# Redesigning a minibinder against a bacterial DUF4423 protein

The target is a bacterial DUF4423 domain-containing protein.

Target sequence: MNQDAELVTGVTPTSRRTLQLQYIGNWVWRAVASLVDTKEFDPSPKWIAKKINVNLEEVVDALEGLEKLGIIGRTPQGYKKLLKYVYFSDRDLNPKAVLADHVLISTQIMGRLNPANPNLGCFYRTGFVATNQELAKKYFTKMEAVMKEFLMESANAAADAVYAFTFSAVDVMDKTNKGGDQ

Starting binder sequence: NEEKREIISMVRKRYKFAERKTKDEENKKVYKKVEKELVKELEKAKNKEELDDYYAKAIFALSALIALLN

Co-folded model of the target and the binder:
């Protein structure tokens, strides 16, 4: 599927790729884009910054970048979401850069778990299993389908929360003679 | 080139915002030192593949700093 069906007007191809990478690896941009759809949304950058506990400058950067990407648009009342789903083709982005952004966003999300208040709105699970590639691929496909279903149903529902969620699985066995020189 | 400067600007911002969240002055110095070294590496990139590799390294380092210092 061509990711550029969501083309951003007035942005060069080079700047578009950089903005896409910013969105992929920046939890604040992702959170602000979703926050726009919530019932209590207030377009004031100060309200947004307080609501998700980030610096005002981060919110201003996010709003500008999201507008340039065509994800949100200005209105007389503030902002509205222009795209129901946001998808960028991985084919235009270096896999190492995408992985690094995934690790960054996951680290930032985990930092929002609060040990003093661990339970409300949080779901987490950890597992290890000895398995094979074919069975693992089967279940990665199932998990992706569940994630897509969650996003699709949520897009058509009233929203009073923004959840950040991720799914990651890694083979922890060393498959190289030297263990990879990164 | 223009892409390199945009990438460096993004990395600098990400390090700046992470540094602002930590309260420990010695940890702030670590963020600044690592950011400086990795921006120097980004400046040396000769092509897009090297730029992406140095970018990924800078972002992995940032993730480690957030996990260890924040």
């Amino acid at each position: 599927m061509n990711q550029d069906a969501e083309l951003v007007t007035g942005v060069t191809p080079t700047s578009r790729r950089t903005l896409q990478l910013q969105y992929i690896g920046n939890w604040v941009w992702r959170a602000v884009a979703s926050l726009v759809d919530t019932k209590e949304f207030d377009p004031s950058p100060k309200w947004i910054a307080k609501k998700i506990n980030v610096n005002l400058e981060e919110v201003v950067d996010a709003l500008e970048g999201l507008e340039k990407l065509g994800i949100i648009g200005r209105t007389p009342q503030g902002y509205k979401k222009l795209l129901k789903y946001v998808y960028f083709s991985d084919r235009d982005l270096n896999p190492k850069a995408v992985l690094a952004d995934h690790v960054l966003i996951s680290t930032q999300i985990m930092g929002r778990l609060n040990p003093a208040n661990p339970n409300l709105g949080c779901f987490y699970r950890t597992g290890f299993v000895a398995t094979n590639q074919e069975l693992a691929k089967k279940y990665f496909t199932k998990m992706e389908a569940v994630m897509k279903e969650f996003l699709m149903e949520s897009a058509n529902a009233a929203a009073d929360a923004v959840y950040a969620f991720t799914f990651s699985a890694v083979d922890v066995m060393d498959k190289t003679n030297k263990g990879g020189d990164q | 080139n223009e892409e390199k400067r945009e990438i460096i600007s993004m990395v600098r911002k990400r390090y700046k915002f992470a540094e602002r969240k930590t309260k420990d002055e010695e940890n702030k110095k670590v963020y600044k030192k690592v950011e400086k070294e990795l921006v120097k590496e980004l400046e040396k990139a000769k092509n897009k593949e090297e730029l992406d590799d140095y970018y990924a390294k800078a972002i992995f380092a940032l993730s480690a700093l957030i996990a260890l210092l924040n």

Every structure and binding effect described here is a computer prediction, not a measurement.

## Side chains on helices 1 and 3

Problem: What does Ile66→Phe do on the binder's helix 3?

Solution: The predicted effect is negative, so the starting design remains the current lead. Ile66 rests against the target's Thr107, while the candidate has no reliable binding pose. A rigid aromatic ring may fit this spot less well than a branched aliphatic chain.

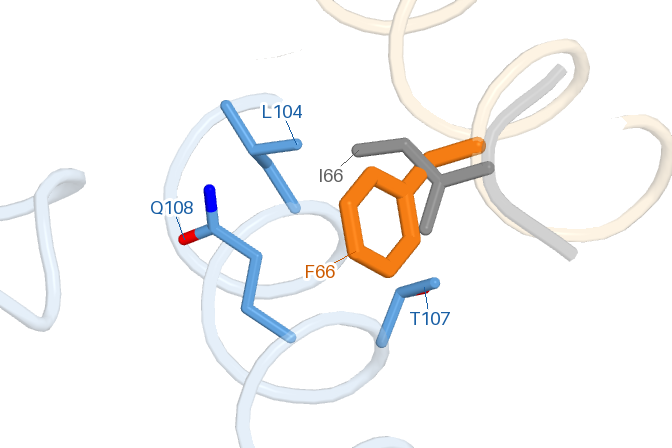
Ile66→Phe near target Leu104, Thr107 and Gln108, with the old side chain in gray, the new one in orange and target residues in blue. These views use one predicted model apiece and draw its polar contacts as dashes; the text follows the consensus of the predictions, so the two can differ.

Problem: How does Phe17→Lys fare on helix 1?

Solution: It has a negative predicted effect. Phe17 lies against the target's Glu57 and Glu58, which might seem natural partners for lysine, yet the candidate cannot be placed with confidence. The ring's broad surface may matter more here than an opposite charge.

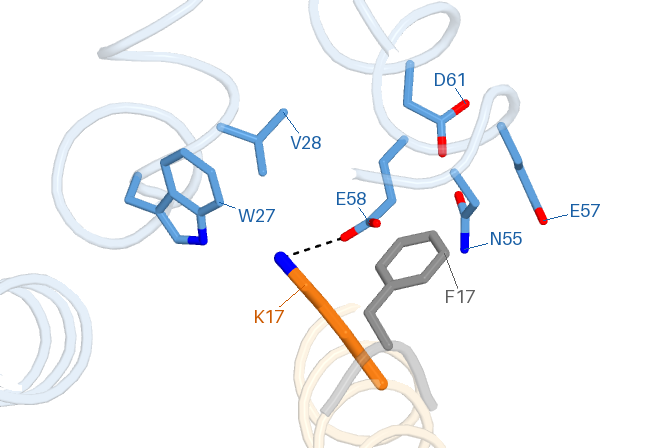
Phe17→Lys beside target Glu57, Glu58 and Asp61.

Problem: What comes of Met10→Phe/Tyr55→Arg/Ile59→Leu?

Solution: The predicted effect is strongly negative. In the current lead, Met10 on helix 1 touches target Leu21 and Gln22. On helix 3, Tyr55 covers target Leu21, Ala97 and Asp101 and hydrogen-bonds to the last, while Ile59 meets Ala100 and Leu104. The candidate has no dependable pose, and the loss cannot be pinned on any one replacement.

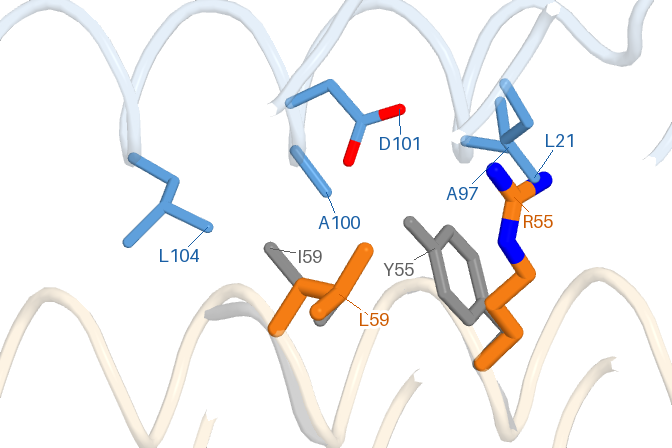
Tyr55→Arg/Ile59→Leu, overlaid on the current lead's pose, near target Leu21, Ala97, Ala100, Asp101 and Leu104.

Problem: What happens with Ser63→Gly on helix 3?

Solution: Here the predicted effect is negative. Ser63 hydrogen-bonds to the backbone of target Leu104. Glycine has no hydroxyl to make that bond and tends to loosen helices, either of which could explain the candidate's uncertain placement.

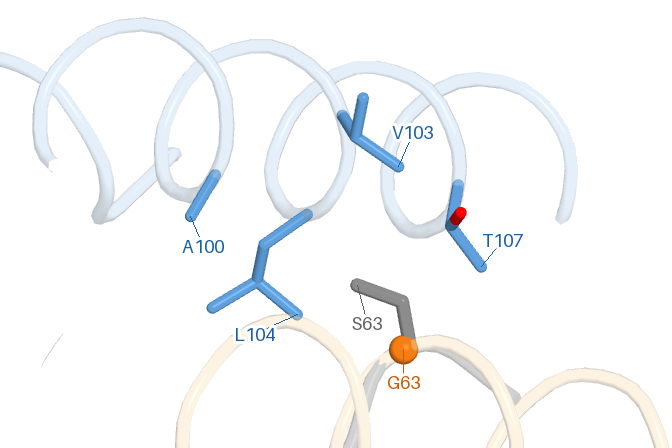
Ser63→Gly near target Val103, Leu104 and Thr107.

Problem: How does the helix 3 pair Tyr55→Leu/Phe60→Trp perform?

Solution: Together they have a negative predicted effect, and no trustworthy pose emerges. Leucine cannot make Tyr55's hydrogen bond to target Asp101. Tryptophan adds bulk where Phe60 meets target Leu99, Ala100 and Val103. Either could be responsible.

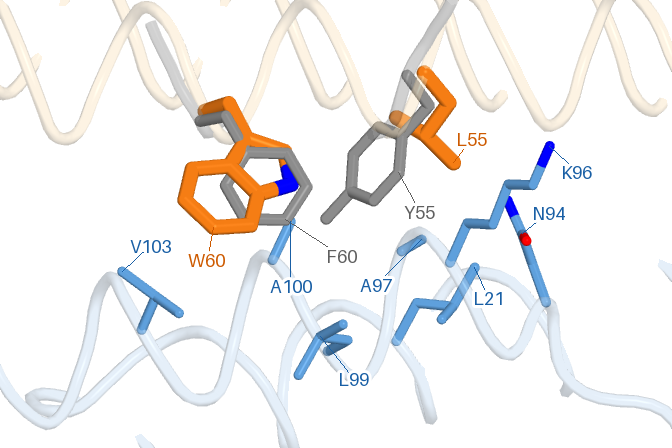
Tyr55→Leu/Phe60→Trp near target Leu21, Ala97, Leu99, Ala100 and Val103.

Problem: What about Ser63→Arg?

Solution: The predicted effect is negative, again without a convincing pose. Arginine can donate hydrogen bonds, but it is probably too long to copy serine's close approach to the backbone of target Leu104. Taken with the glycine result, this suggests the site prefers a small polar side chain.

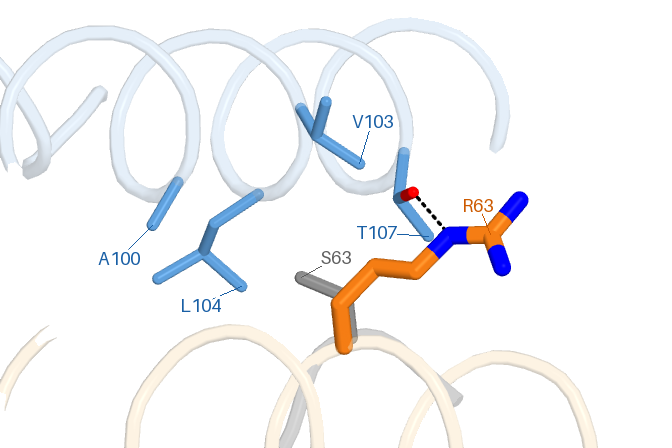
Ser63→Arg near target Ala100, Val103, Leu104 and Thr107.

Problem: What does Ser9→Ala/Met10→Leu/Phe60→Met bring?

Solution: The predicted effect is positive, and this candidate becomes the current lead. Leu10 touches target Thr18 and Gln22, where methionine touched Leu21 and Gln22. Met60 keeps target Ala100 and Val103 but lets go of Leu99. Position 9 has no lasting target contact before or after, though alanine generally favors a helix.

Nearby, binder Lys13 gains a hydrogen bond to target Gln22, and both Lys13 and Phe17 now press against target Asp61. Helix 1 may be seating better, but the credit belongs to the set as a whole.

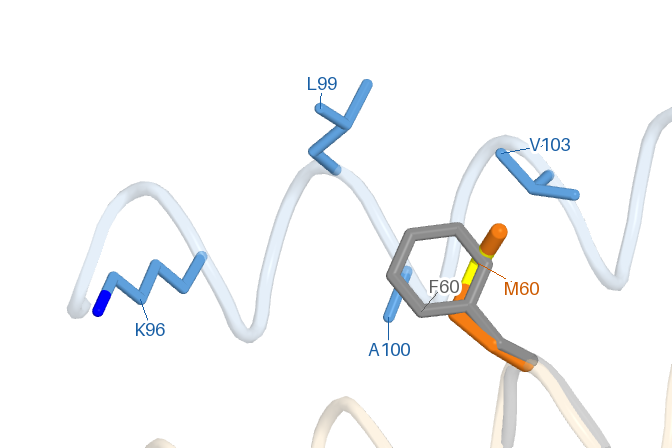
Phe60→Met near target Leu99, Ala100 and Val103.

Problem: Where does Arg14→Lys/Ile59→Trp/Leu62→Tyr take the design?

Solution: The result is a large negative predicted effect, with no reliable pose. Arg14 on helix 1 hydrogen-bonds to the backbone of target Leu21 and Gln22, touches Gly25 and Leu104, and forms a salt bridge with Asp101. Lysine keeps the charge but lacks the forked head that supports so many bonds. Binder Ile59 and Leu62 also touch target Leu104, so two aromatic rings there may cause crowding. These possible causes cannot be separated.

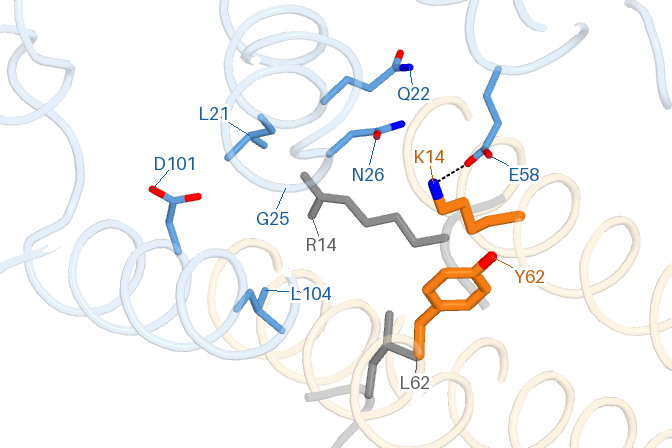
Arg14→Lys/Leu62→Tyr near target Leu21, Gln22, Gly25, Asp101 and Leu104.

## Helix 2 and the rim of the interface

Problem: Does Glu37→Ala on helix 2 make a difference?

Solution: Its predicted effect is strongly negative. Neither side chain has a persistent contact with the target, although binder Arg14 loses its hydrogen bond to the backbone of target Gln22. The contacts do not explain a drop this large. Glu37 may help support the binder's own fold.

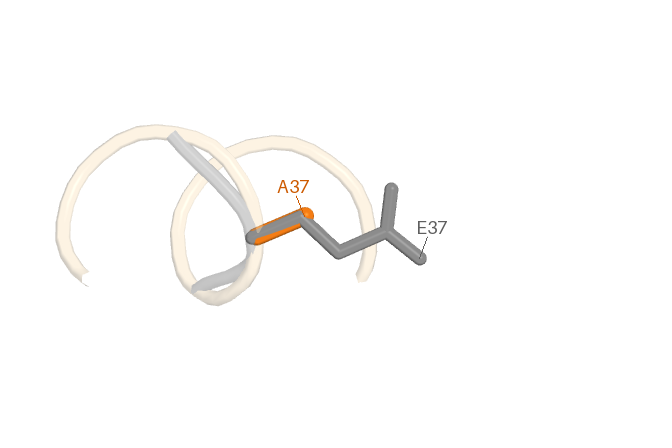
Glu37→Ala, with no target residue close enough to be drawn.

Problem: What follows from the charge reversal Lys48→Glu on helix 3?

Solution: A positive predicted effect makes this the current lead. Lys48 sits close to the target's Arg17, putting two positive charges together. Glu48 forms no stable contact of its own, so the gain probably comes from relieving that repulsion.

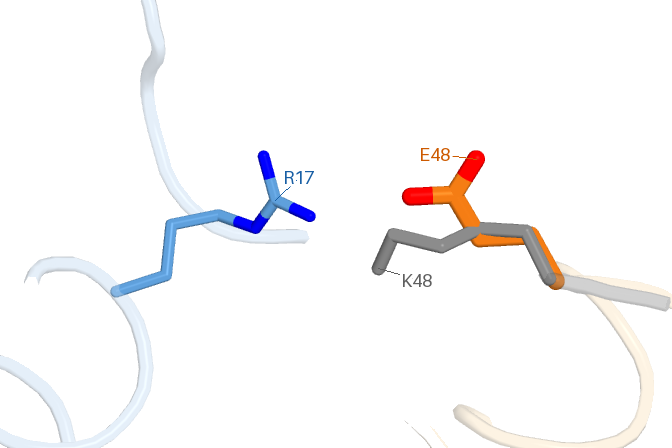
Lys48→Glu near target Arg17.

Problem: How does Glu6→Val/Phe17→Val/Asp52→Ala fare?

Solution: For this trio the predicted effect is negative. On helix 1, Val6 touches target Thr14 and Thr18 but gives up glutamate's hydrogen bonds to Ser15 and Thr18. Val17 only grazes target Glu58, where phenylalanine covered Glu57, Glu58 and Asp61. On helix 3, Ala52 still touches target Asn94 but no longer hydrogen-bonds to it.

Binder Lys13 also loses its bond to target Gln22 and its packing against Asp61, and binder Lys16 loses its salt bridge to Glu57. The grip of helix 1 appears to loosen, though no single replacement can be blamed.

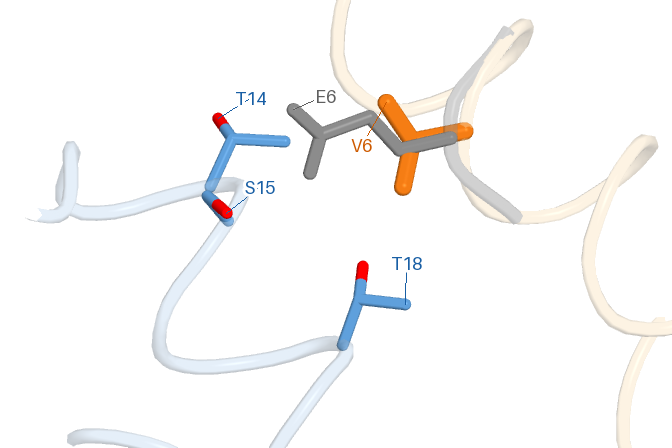
Glu6→Val near target Thr14, Ser15 and Thr18.

Problem: What is the effect of Arg20→Tyr/Tyr55→Val/Ser63→Trp?

Solution: The predicted effect is sharply negative, and the candidate's position on the target is uncertain. It removes the groups behind three polar links: binder Arg20 to target Glu57, Tyr55 to Asp101, and Ser63 to the Leu104 backbone. Tryptophan would also be an awkward fit if position 63 needs a small residue, but its share of the loss is unknown.

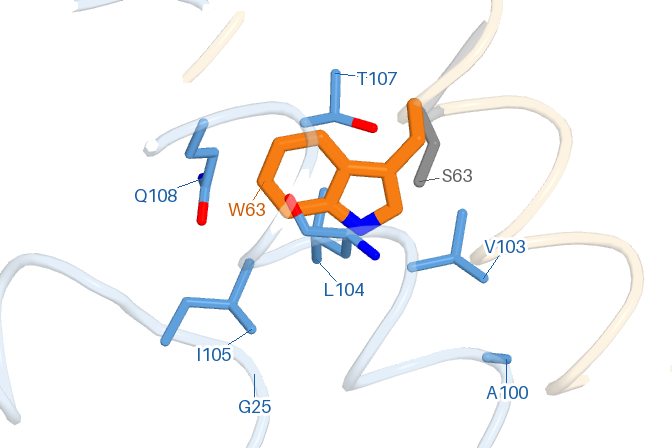
Ser63→Trp, overlaid on the current lead's pose, near target Val103, Leu104, Thr107 and Gln108.

Problem: What does Lys16→Arg/Asp52→Tyr change?

Solution: The pair has a positive predicted effect and is carried forward as the current lead. Arg16 on helix 1 preserves the salt bridge to target Glu57. Tyr52 gives up aspartate's hydrogen bond to target Asn94 but lies against both Asn94 and Ala97. That wider coverage is a plausible source of the gain, though arginine may contribute too.

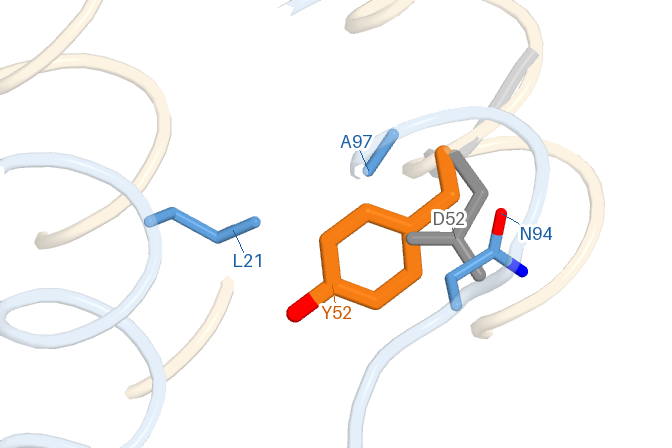
Asp52→Tyr near target Leu21, Asn94 and Ala97.

Problem: How does the design respond to Arg20→Lys/Asn27→His/Leu69→Phe?

Solution: The predicted effect is neutral, and the current lead stays. Lys20 on helix 1 maintains the salt bridge to target Glu57. Binder positions 27, on helix 2, and 69, on helix 3, have no regular target contact in either form, which fits the lack of change.

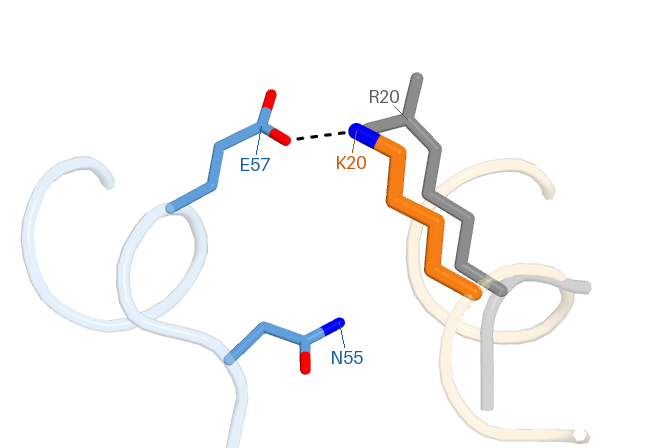
Arg20→Lys near target Asn55 and Glu57.

## The face spanning helices 1 and 3

Problem: What results from Leu10→Gln/Arg20→Leu/Ile59→Phe?

Solution: A strongly negative effect is predicted. Gln10 keeps target Gln22 but loses Thr18. Leu20 trades the salt bridge with target Glu57 for a faint touch on Asn55, and Phe59 keeps target Leu104 but loses Ala100.

Other contacts shift too. Binder Arg14 loses its bond to the target's Leu21 backbone and its packing against Gly25, instead bonding to the Gly25 backbone and touching Asn26. Binder Glu6 loses its bond to the backbone of target Ser15, while binder Glu2 gains a bond to that serine. Together the replacements seem to push helix 1 into a poorer fit.

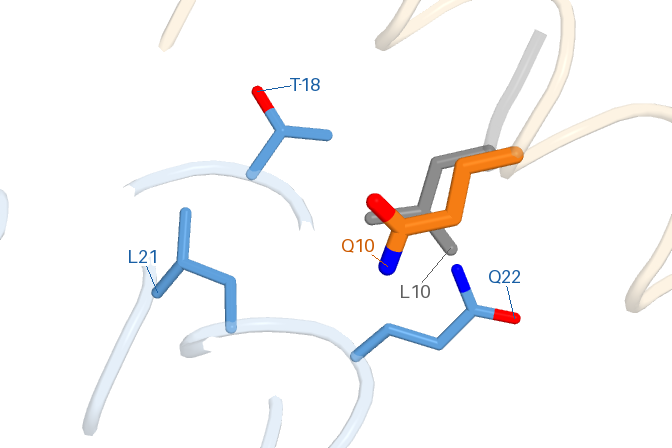
Leu10→Gln near target Thr18, Leu21 and Gln22.

Problem: How does Glu6→Pro/Tyr55→Leu/Ile66→Asn turn out?

Solution: The predicted effect is heavily negative, with no credible pose. Proline cannot make Glu6's hydrogen bonds to target Ser15 and Thr18, and may distort helix 1. Leucine lacks Tyr55's hydroxyl for target Asp101, and asparagine puts a polar group where Ile66 meets target Thr107. Any of these could contribute.

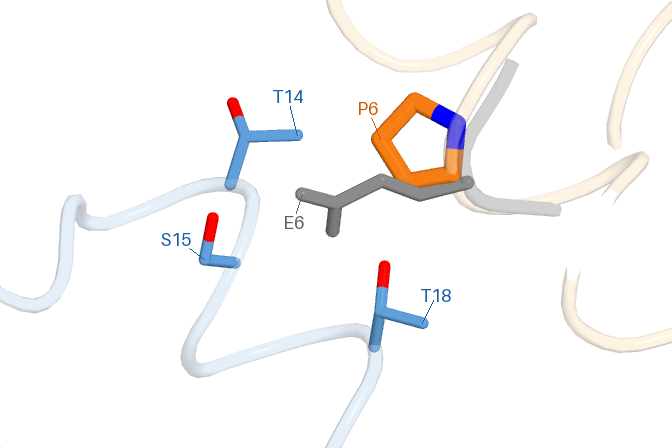
Glu6→Pro near target Thr14, Ser15 and Thr18.

Problem: What does Arg20→Lys/Met60→Leu do?

Solution: The predicted effect is essentially neutral, so neither replacement is kept. Lys20 again pairs with target Glu57, and Leu60 touches target Ala100 and Val103 just as methionine does. Similar chemistry appears to do the same job at both positions.

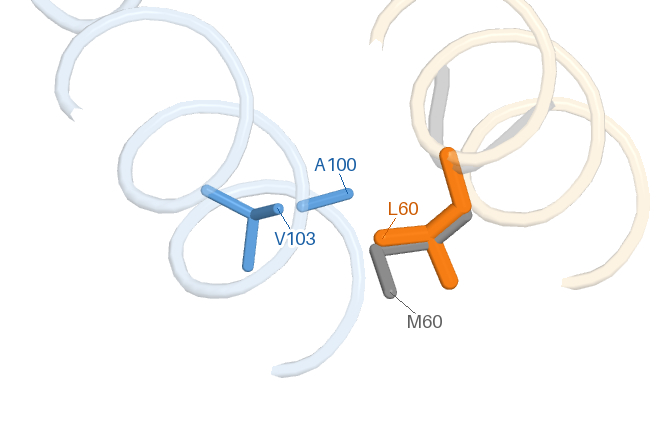
Met60→Leu near target Ala100 and Val103.

## What the target wants from a binder

The best design carries Ser9→Ala/Met10→Leu/Lys16→Arg/Lys48→Glu/Asp52→Tyr/Phe60→Met. Its predicted effect relative to the start is strongly positive, and its interface is modelled with confidence.

Final binder sequence: NEEKREIIALVRKRYRFAERKTKDEENKKVYKKVEKELVKELEKAKNEEELYDYYAKAIMALSALIALLN

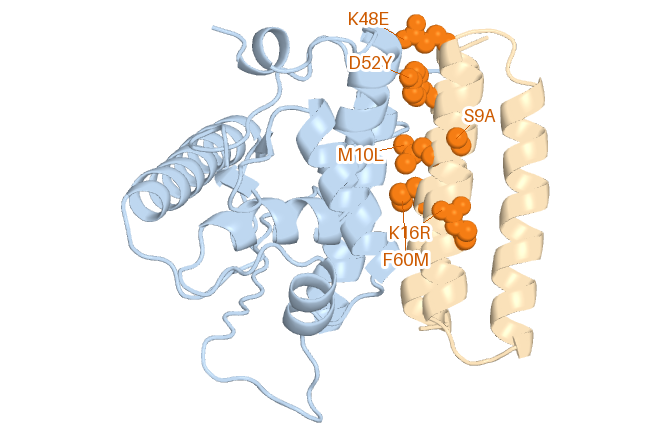
The whole final complex, with the target in pale blue, the binder in pale orange and side chains that differ from the start as orange spheres.

On the binder's helix 1, the predictions favor Glu6 for hydrogen bonds to target Ser15 and Thr18, leucine at 10 against Thr18 and Gln22, and Arg14 linking the target backbone to Asp101. The target's acidic Glu57, Glu58 and Asp61 suit positive charges at binder positions 13, 16, 20 and 21, surrounding the ring of Phe17. Arginine and lysine appear interchangeable at 20.

On helix 3, they favor tyrosines at 52 and 55 over target Ala97, with Tyr55 bonding to Asp101 and Asp53 pairing with target Lys96. Medium-sized nonpolar side chains suit the stretch from target Ala100 to Thr107: Ile59, methionine or leucine at 60, Leu62 and Ile66. Among them, the small Ser63 reaches the backbone of target Leu104.

The predictions argue against a positive charge at binder position 48, lysine at 17, glycine or arginine at 63, phenylalanine at 66, and alanine in place of Glu37 despite its distance from the target. Candidates that replace Glu6, Arg14 or Tyr55, or put an aromatic ring at 59 or 62, also fare poorly, but that advice is less certain because each of those replacements comes with others.